Reading the interface of a minibinder and a bacterial kinase-like protein

The target is a bacterial thymidylate kinase-like domain-containing protein, and the sequence here may be just one domain of it. The binding site centers on a helix that mixes hydrophobic and positively charged side chains, together with the loop that follows.

Target sequence: MPRHPPVSLLTFSGIDAAGKSTQIGLLCDRLRQLGHPTAVHWIRGGYTPRLNSLKALARRVGAPAPGRTAAREAAFQRPWIRRGWLTLALLDLLIEIGVRVRVKCWLGWVVVCDRYLSDTLIDFRLNFPAEGIDRWWLWHLLARVAPRPDVSVLLLVPVAESVRRSDVKREPYRESVEILARRLALYWDLANDSGCCVLDGTRPVEELASAIAAASGLPAHSGAYQPAA

The starting design is a helical minibinder of 91 residues: MSRELSPGELLELVFEIDLPEIREVLRNPENRESAFRNFRRRFREFLRELAGSPEAADAISDEDIEALMGFFDGDPEAFERFLRALEEASR

Modelled complex:
Amino acid sequence: MPRHPPVSLLTFSGIDAAGKSTQIGLLCDRLRQLGHPTAVHWIRGGYTPRLNSLKALARRVGAPAPGRTAAREAAFQRPWIRRGWLTLALLDLLIEIGVRVRVKCWLGWVVVCDRYLSDTLIDFRLNFPAEGIDRWWLWHLLARVAPRPDVSVLLLVPVAESVRRSDVKREPYRESVEILARRLALYWDLANDSGCCVLDGTRPVEELASAIAAASGLPAHSGAYQPAA
Amino acid sequence: MSRELSPGELLELVFEIDLPEIREVLRNPENRESAFRNFRRRFREFLRELAGSPEAADAISDEDIEALMGFFDGDPEAFERFLRALEEASR
């Protein structure tokens, strides 16, 4: 008989190349071995809701190129275009977090989100500093409706390590070192102000996986030898 | 123009809740029973907090909530049964 999971919602935050995908994969494998239905949601703000249902297949087959282009940046100099895009991004997040994530949590799944509200706010502050998104009514609605995570993991590495790892992976849409440094500073502010599980992403993979399992209330031993709690 | 979508088909089209994956998990009766208990509890908590109206949350019976679970089993009328129950609770 499967037991109830110790947590329903976990989030992973941090700068690029900090090791989130590896740790999410290990956590999900562990949860599934323990018999818990598990889902991963990648939280990507900025998708247009008007075409969302018609493009559902396109997202599963191919994704639009992430990142920024010169034409996109020029369009975002106009305030009404920028604000319209941000409104659509927030409505899309309301659907993703308020409905898709929530339904699975309510049905007893463990949902693991790659990024969440704090990452989204940091992205908006860096990319749209003039807008003050945290004061928007729609942002407050999103924050009110979003399920509260049981565990929030913040996985960080120094900027130099993020750059080094990104070079090895040949990431196509990378932020400059200056923007990464500003982003890392904002994540450290978050770490100081919240109850996140803050982890040094330069530590060995197995040590990080063990710390995350412990924070999630999972047994320290493999499921084969661990008695029911 | 074309055939009208059922309410359940429209919800999946608009919200993309991964309904086929959910149905696969719910085929196991133990998973289904556990999911119903958790869904009922969280749905009532959500209604109380969002509306500030414990009367509306308490007026929806466990049978109505279980009927809504039929949406996840592919019951095309589960959404309509739920809407009727919600409408009666709001009177």

Every structure and every shift in binding described here comes from computation, not measurement. Each step makes substitutions in the reference, meaning the best design so far. Residues belong to the binder unless marked as the target's.

We begin with A35->L/F39->S, in the binder's second helix. A35 rests against target L107, while F39 lies against target W106 and L107 and shares a backbone hydrogen bond with that tryptophan. Does this variant lose affinity? Yes, the predicted loss is large, and no reliable bound arrangement emerges. Serine may strip away aromatic packing, or leucine may crowd a space suited to alanine.

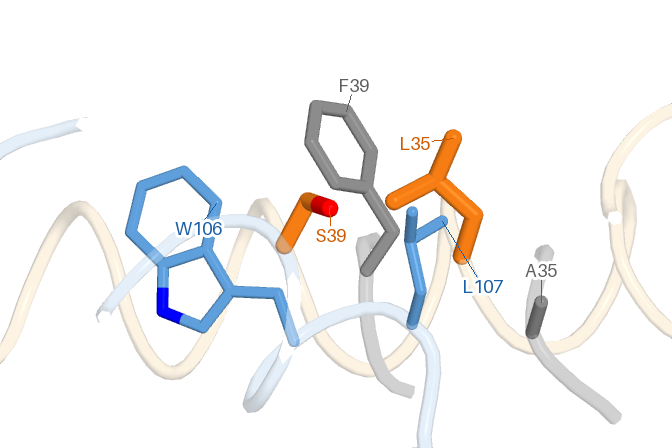
A35->L/F39->S beside target W106 and L107, with old side chains in gray, new ones in orange and target residues in blue. Throughout, dashed lines are the polar contacts of just the one model drawn; only those that persist from model to model count as bonds in the text.

Imagine a binder that differs from the reference only by I22->L/E30->M. I22, in the first helix, nestles against target L107 and W109, whereas E30 only grazes target P2. How would its affinity compare? It is predicted to be far lower, with the binder's placement uncertain. Leucine is about as hydrophobic as isoleucine, so side-chain shape may matter here, although the methionine could also contribute.

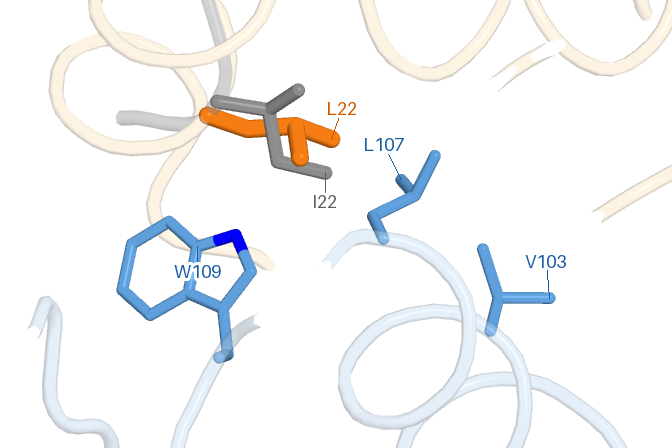
I22->L near target V103, L107 and W109.

In the first helix, F15 touches target I95 and V99, and the backbones of F15 and E16 hydrogen-bond to target R100. Would F15->A/E16->R mature affinity? No, it sharply erodes predicted affinity and leaves no trustworthy complex. Alanine plausibly uncovers a hydrophobic patch, while the new arginine may repel target R100.

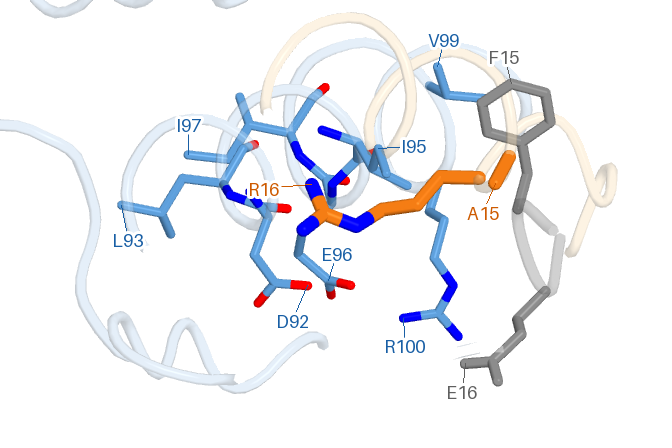
F15->A/E16->R overlaid on the reference pose, near target I95, V99 and R100.

F15->W/E30->L enlarges the ring that meets target I95 and V99 and replaces the glutamate near target P2. Is it positive, negative or null for affinity? Null, by prediction, so the reference stays. W15 lies against target V99, R100 and V103, and L30 makes no lasting contact. E16 loses its backbone bond to target R100, and E21 its salt bridge to target K104, so gains and losses may cancel.

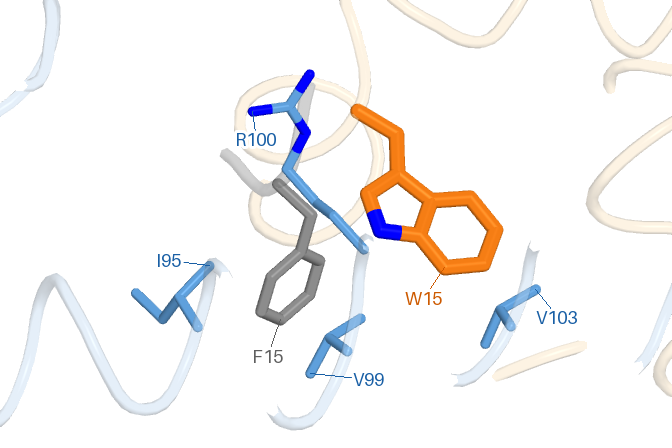
F15->W among target I95, V99, R100 and V103.

I22->G/A35->F changes two residues that touch target L107, with I22 also reaching target W109. Can you tell whether binding gets worse or better? Much worse, the prediction says, with no convincing fit. Glycine removes the side chain and tends to loosen helices, and phenylalanine may be too bulky for position 35. Either could account for the result.

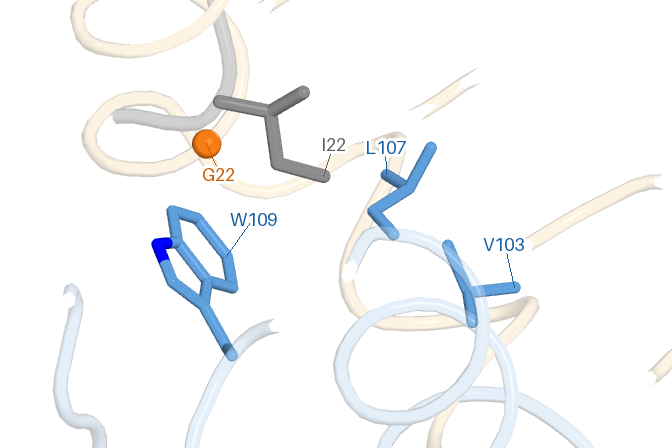
I22->G superimposed on the reference pose, with target V103, L107 and W109.

D18, in the first helix, forms salt bridges with target R100 and K104, while E30 sits at the fringe by target P2. Is D18->W/E30->I enhancing, neutral or detrimental? Strongly detrimental to computed affinity, and the new contacts cannot be read reliably. The likelier cause is the loss of a negative charge facing positive side chains, though isoleucine's share is unknown.

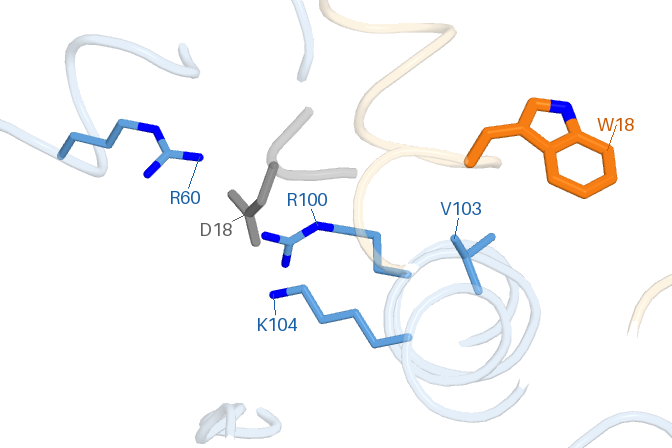
D18->W placed on the reference pose, near target R60, R100, V103 and K104.

D18->W/R42->I again replaces the partner of target R100 and K104, along with R42, which hydrogen-bonds to target S8 and leans on target W106. Does this variant lose affinity? Yes, a great deal is expected to be lost, and the binder finds no clear position. Both variants carrying W18 fare poorly, which casts suspicion on the tryptophan without isolating it.

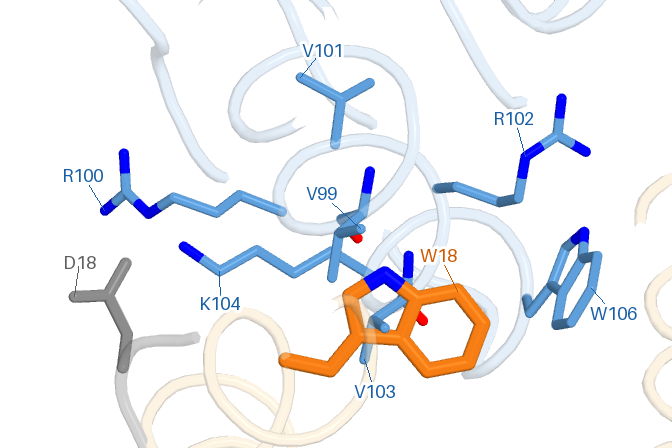
D18->W overlaid on the reference pose, beside target residues including R100, K104 and W106.

Picture the reference with only L13->N/N38->W changed. L13 has no stable contact with the target, while N38 hydrogen-bonds to the backbone of target C105 and W106. How would affinity compare? Modelled affinity is far lower, and the bound geometry is unresolved. Tryptophan may not fit so near the target backbone, and a polar residue at 13 could disturb the binder's own fold.

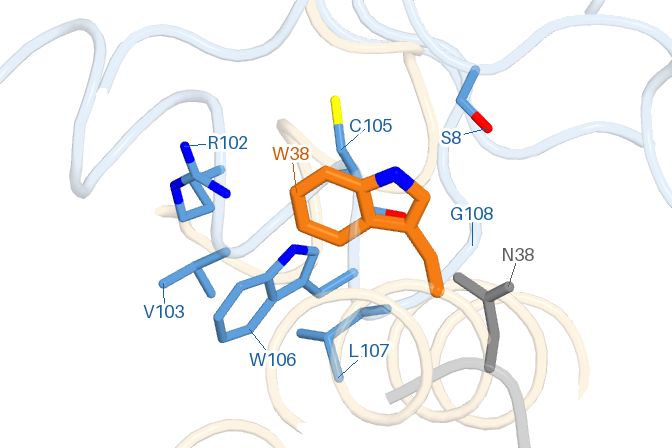
N38->W superimposed on the reference pose, near target C105, W106, L107 and G108.

E16->D/R42->F shortens the residue whose backbone bonds to target R100 and replaces the arginine touching target S8 and W106. Would this count as affinity maturation? No, predicted affinity stays about flat, and neither substitution is kept. D16 forms a salt bridge with target R100, and F42 settles against target S8, C105 and W106. However, D18 loses its hold on target R100 and K104, which may offset those contacts.

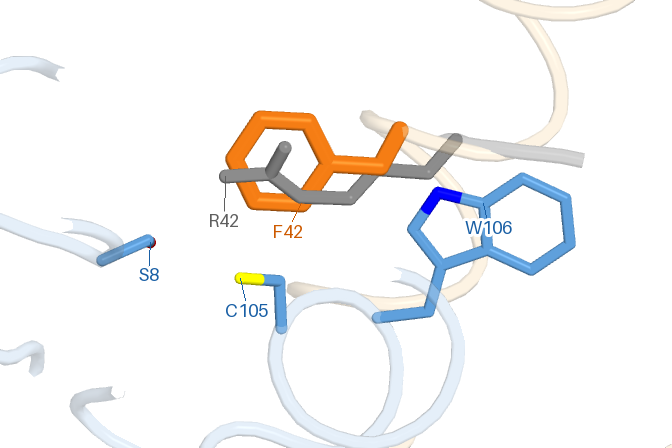
R42->F beside target S8, C105 and W106.

L13->H/N38->D alters the leucine that lacks a steady target partner and the asparagine bonded to the backbone of target C105 and W106. Would you rate it positive, negative or null? Heavily negative for predicted affinity, with no dependable complex. Aspartate is close to asparagine in size, but its charged side chain cannot donate hydrogen bonds to backbone carbonyls. That may explain the drop, as may losing L13 again.

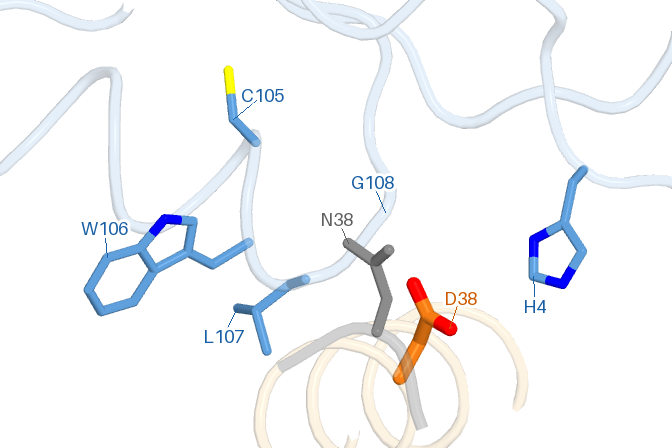
N38->D placed on the reference pose, with target H4, C105, W106, L107 and G108.

E16->D/A35->D puts aspartate where the binder's backbone meets target R100 and where alanine meets target L107. Does binding get worse or better? Far worse, as computed, and the docking becomes doubtful. Since D16 is tolerated alongside F42, the stronger suspect is D35, which would press a charge against a hydrophobic side chain.

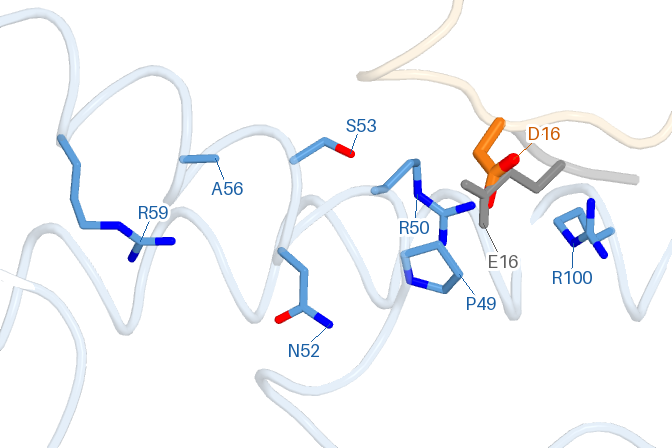
E16->D with target residues including R50, R59 and R100.

I22->V/F39->I trims two hydrophobic residues, I22 against target L107 and W109, and F39 against target W106 and L107. How would you classify its effect: enhancing, neutral or detrimental? Severely detrimental to predicted binding, with no credible placement. Both replacements are still hydrophobic, which suggests that the surface around target L107 also demands a particular size and shape.

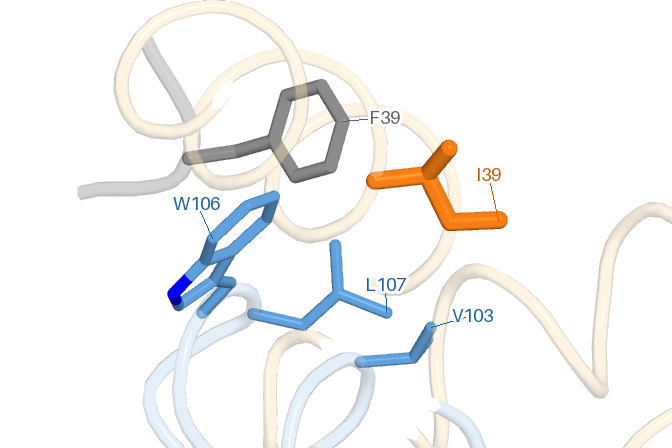
F39->I overlaid on the reference pose, by target V103, W106 and L107.

D18->S/E21->D changes a pair of acids. D18 pairs with target R100 and K104, while E21 pairs with target K104 and touches target W109. Does the variant lose affinity? Yes, predicted affinity falls steeply, and no well-defined interface remains. Serine has no charge and aspartate has less reach than glutamate, so together they probably weaken the attraction to this basic patch.

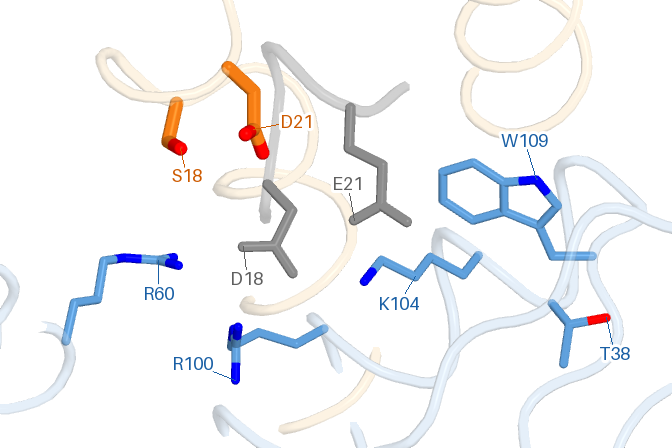
D18->S/E21->D superimposed on the reference pose, near target R100, K104 and W109.

Suppose the only difference from the reference is S34->V/R37->E, at two second-helix positions that merely brush target H4. How would affinity compare? It is predicted to be far higher, and this variant becomes the reference. V34 tucks against target M1 and R3, and E37 forms a salt bridge with target R3. N31 gains packing and a hydrogen bond to the backbone of target M1, while N38 gives up its bonds to target C105 and W106. The pair seems to recruit the target's N-terminal segment by offering a nonpolar surface and a complementary charge, though neither substitution can be credited alone.

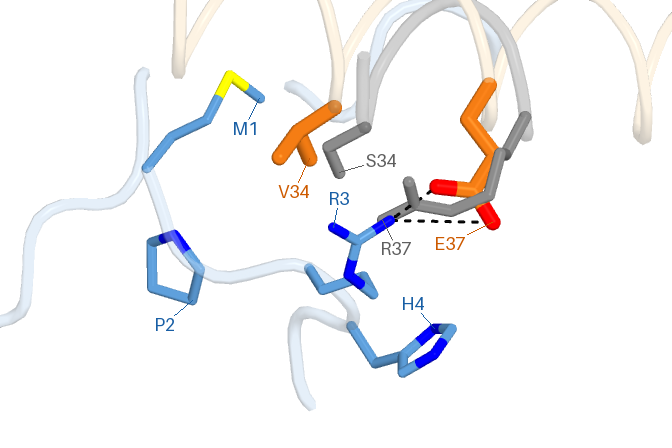
S34->V/R37->E beside target M1, P2, R3 and H4.

With V34 and E37 in place, consider E4->K/F15->L. E4 lies in a loop with no regular target contact, and F15 rests on target I95 and V99. Would this change mature affinity? Yes, predicted affinity improves, and both substitutions join the reference. L15 lies against target R100, V14 takes over target I95 and V99, and E33 gains a salt bridge to target R3. Meanwhile, E16 loses its links to target R50 and R100, and V25 leaves target P37. The smaller leucine may let the helix seat better, but K4, though it has no steady partner, could act through overall charge.

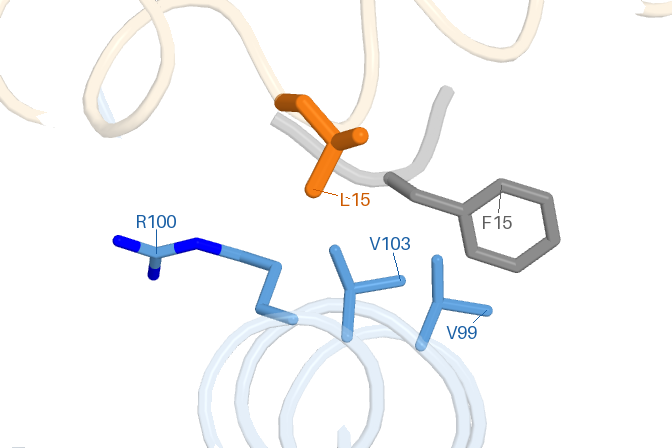
F15->L near target V99, R100 and V103, with the previous binder overlaid on the new pose.

E33->D/R42->K preserves both charges. E33 pairs with target R3, and R42 bonds to target S8 while touching target W106. Is it positive, negative or null for affinity? Most likely null, according to the prediction, so the reference stands. D33 has no lasting contact, while K42 keeps the arginine's partners and adds a hydrogen bond to the backbone of target C105. The two effects may balance, or both may be small.

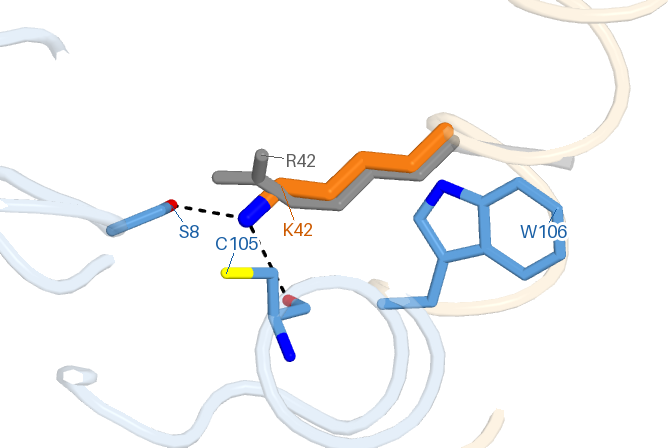
R42->K with target S8, C105 and W106.

The best design of the series carries E4->K/F15->L/S34->V/R37->E. Its interface is modelled with confidence, and it is predicted to bind far better than the start.

Its sequence is: MSRKLSPGELLELVLEIDLPEIREVLRNPENREVAFENFRRRFREFLRELAGSPEAADAISDEDIEALMGFFDGDPEAFERFLRALEEASR

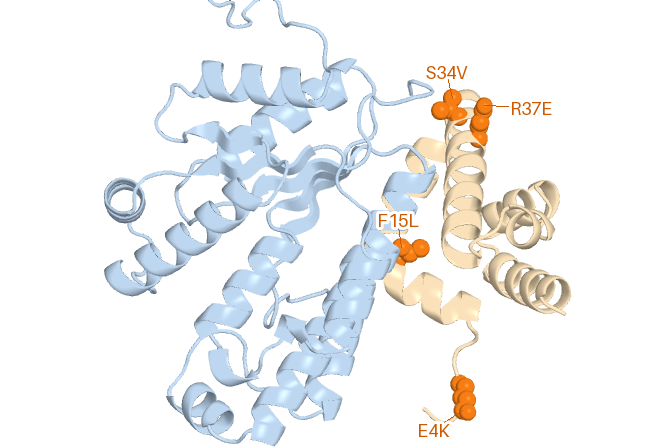
The whole final complex, with the target in pale blue, the binder in pale orange and side chains that differ from the start as orange spheres.

The predictions favor a closely fitted hydrophobic center around target W106, L107 and W109. That means keeping isoleucine at 22, a small alanine at 35 and an aromatic ring at 39, supported by V25, F43, F46, M69 and F72. Beside it, they favor an acid at 18 facing target R100 and K104, and asparagine at 38, which in the best design bonds to the backbone of target R3. The largest predicted gain comes from reaching the target's N-terminus with a nonpolar V34 and an acidic E37 together.

Other positions allow more choice. Position 15 accepts sizeable hydrophobic residues, with leucine in the best design, and position 42 accepts arginine, lysine or phenylalanine, all able to lie against target W106. The predictions disfavor variants that put bulk or charge at 35 or 38, shrink or reshape 22 and 39, remove the acid at 18, make 13 polar, or combine alanine at 15 with arginine at 16. Because every step pairs two substitutions, each preference at a single position remains an inference.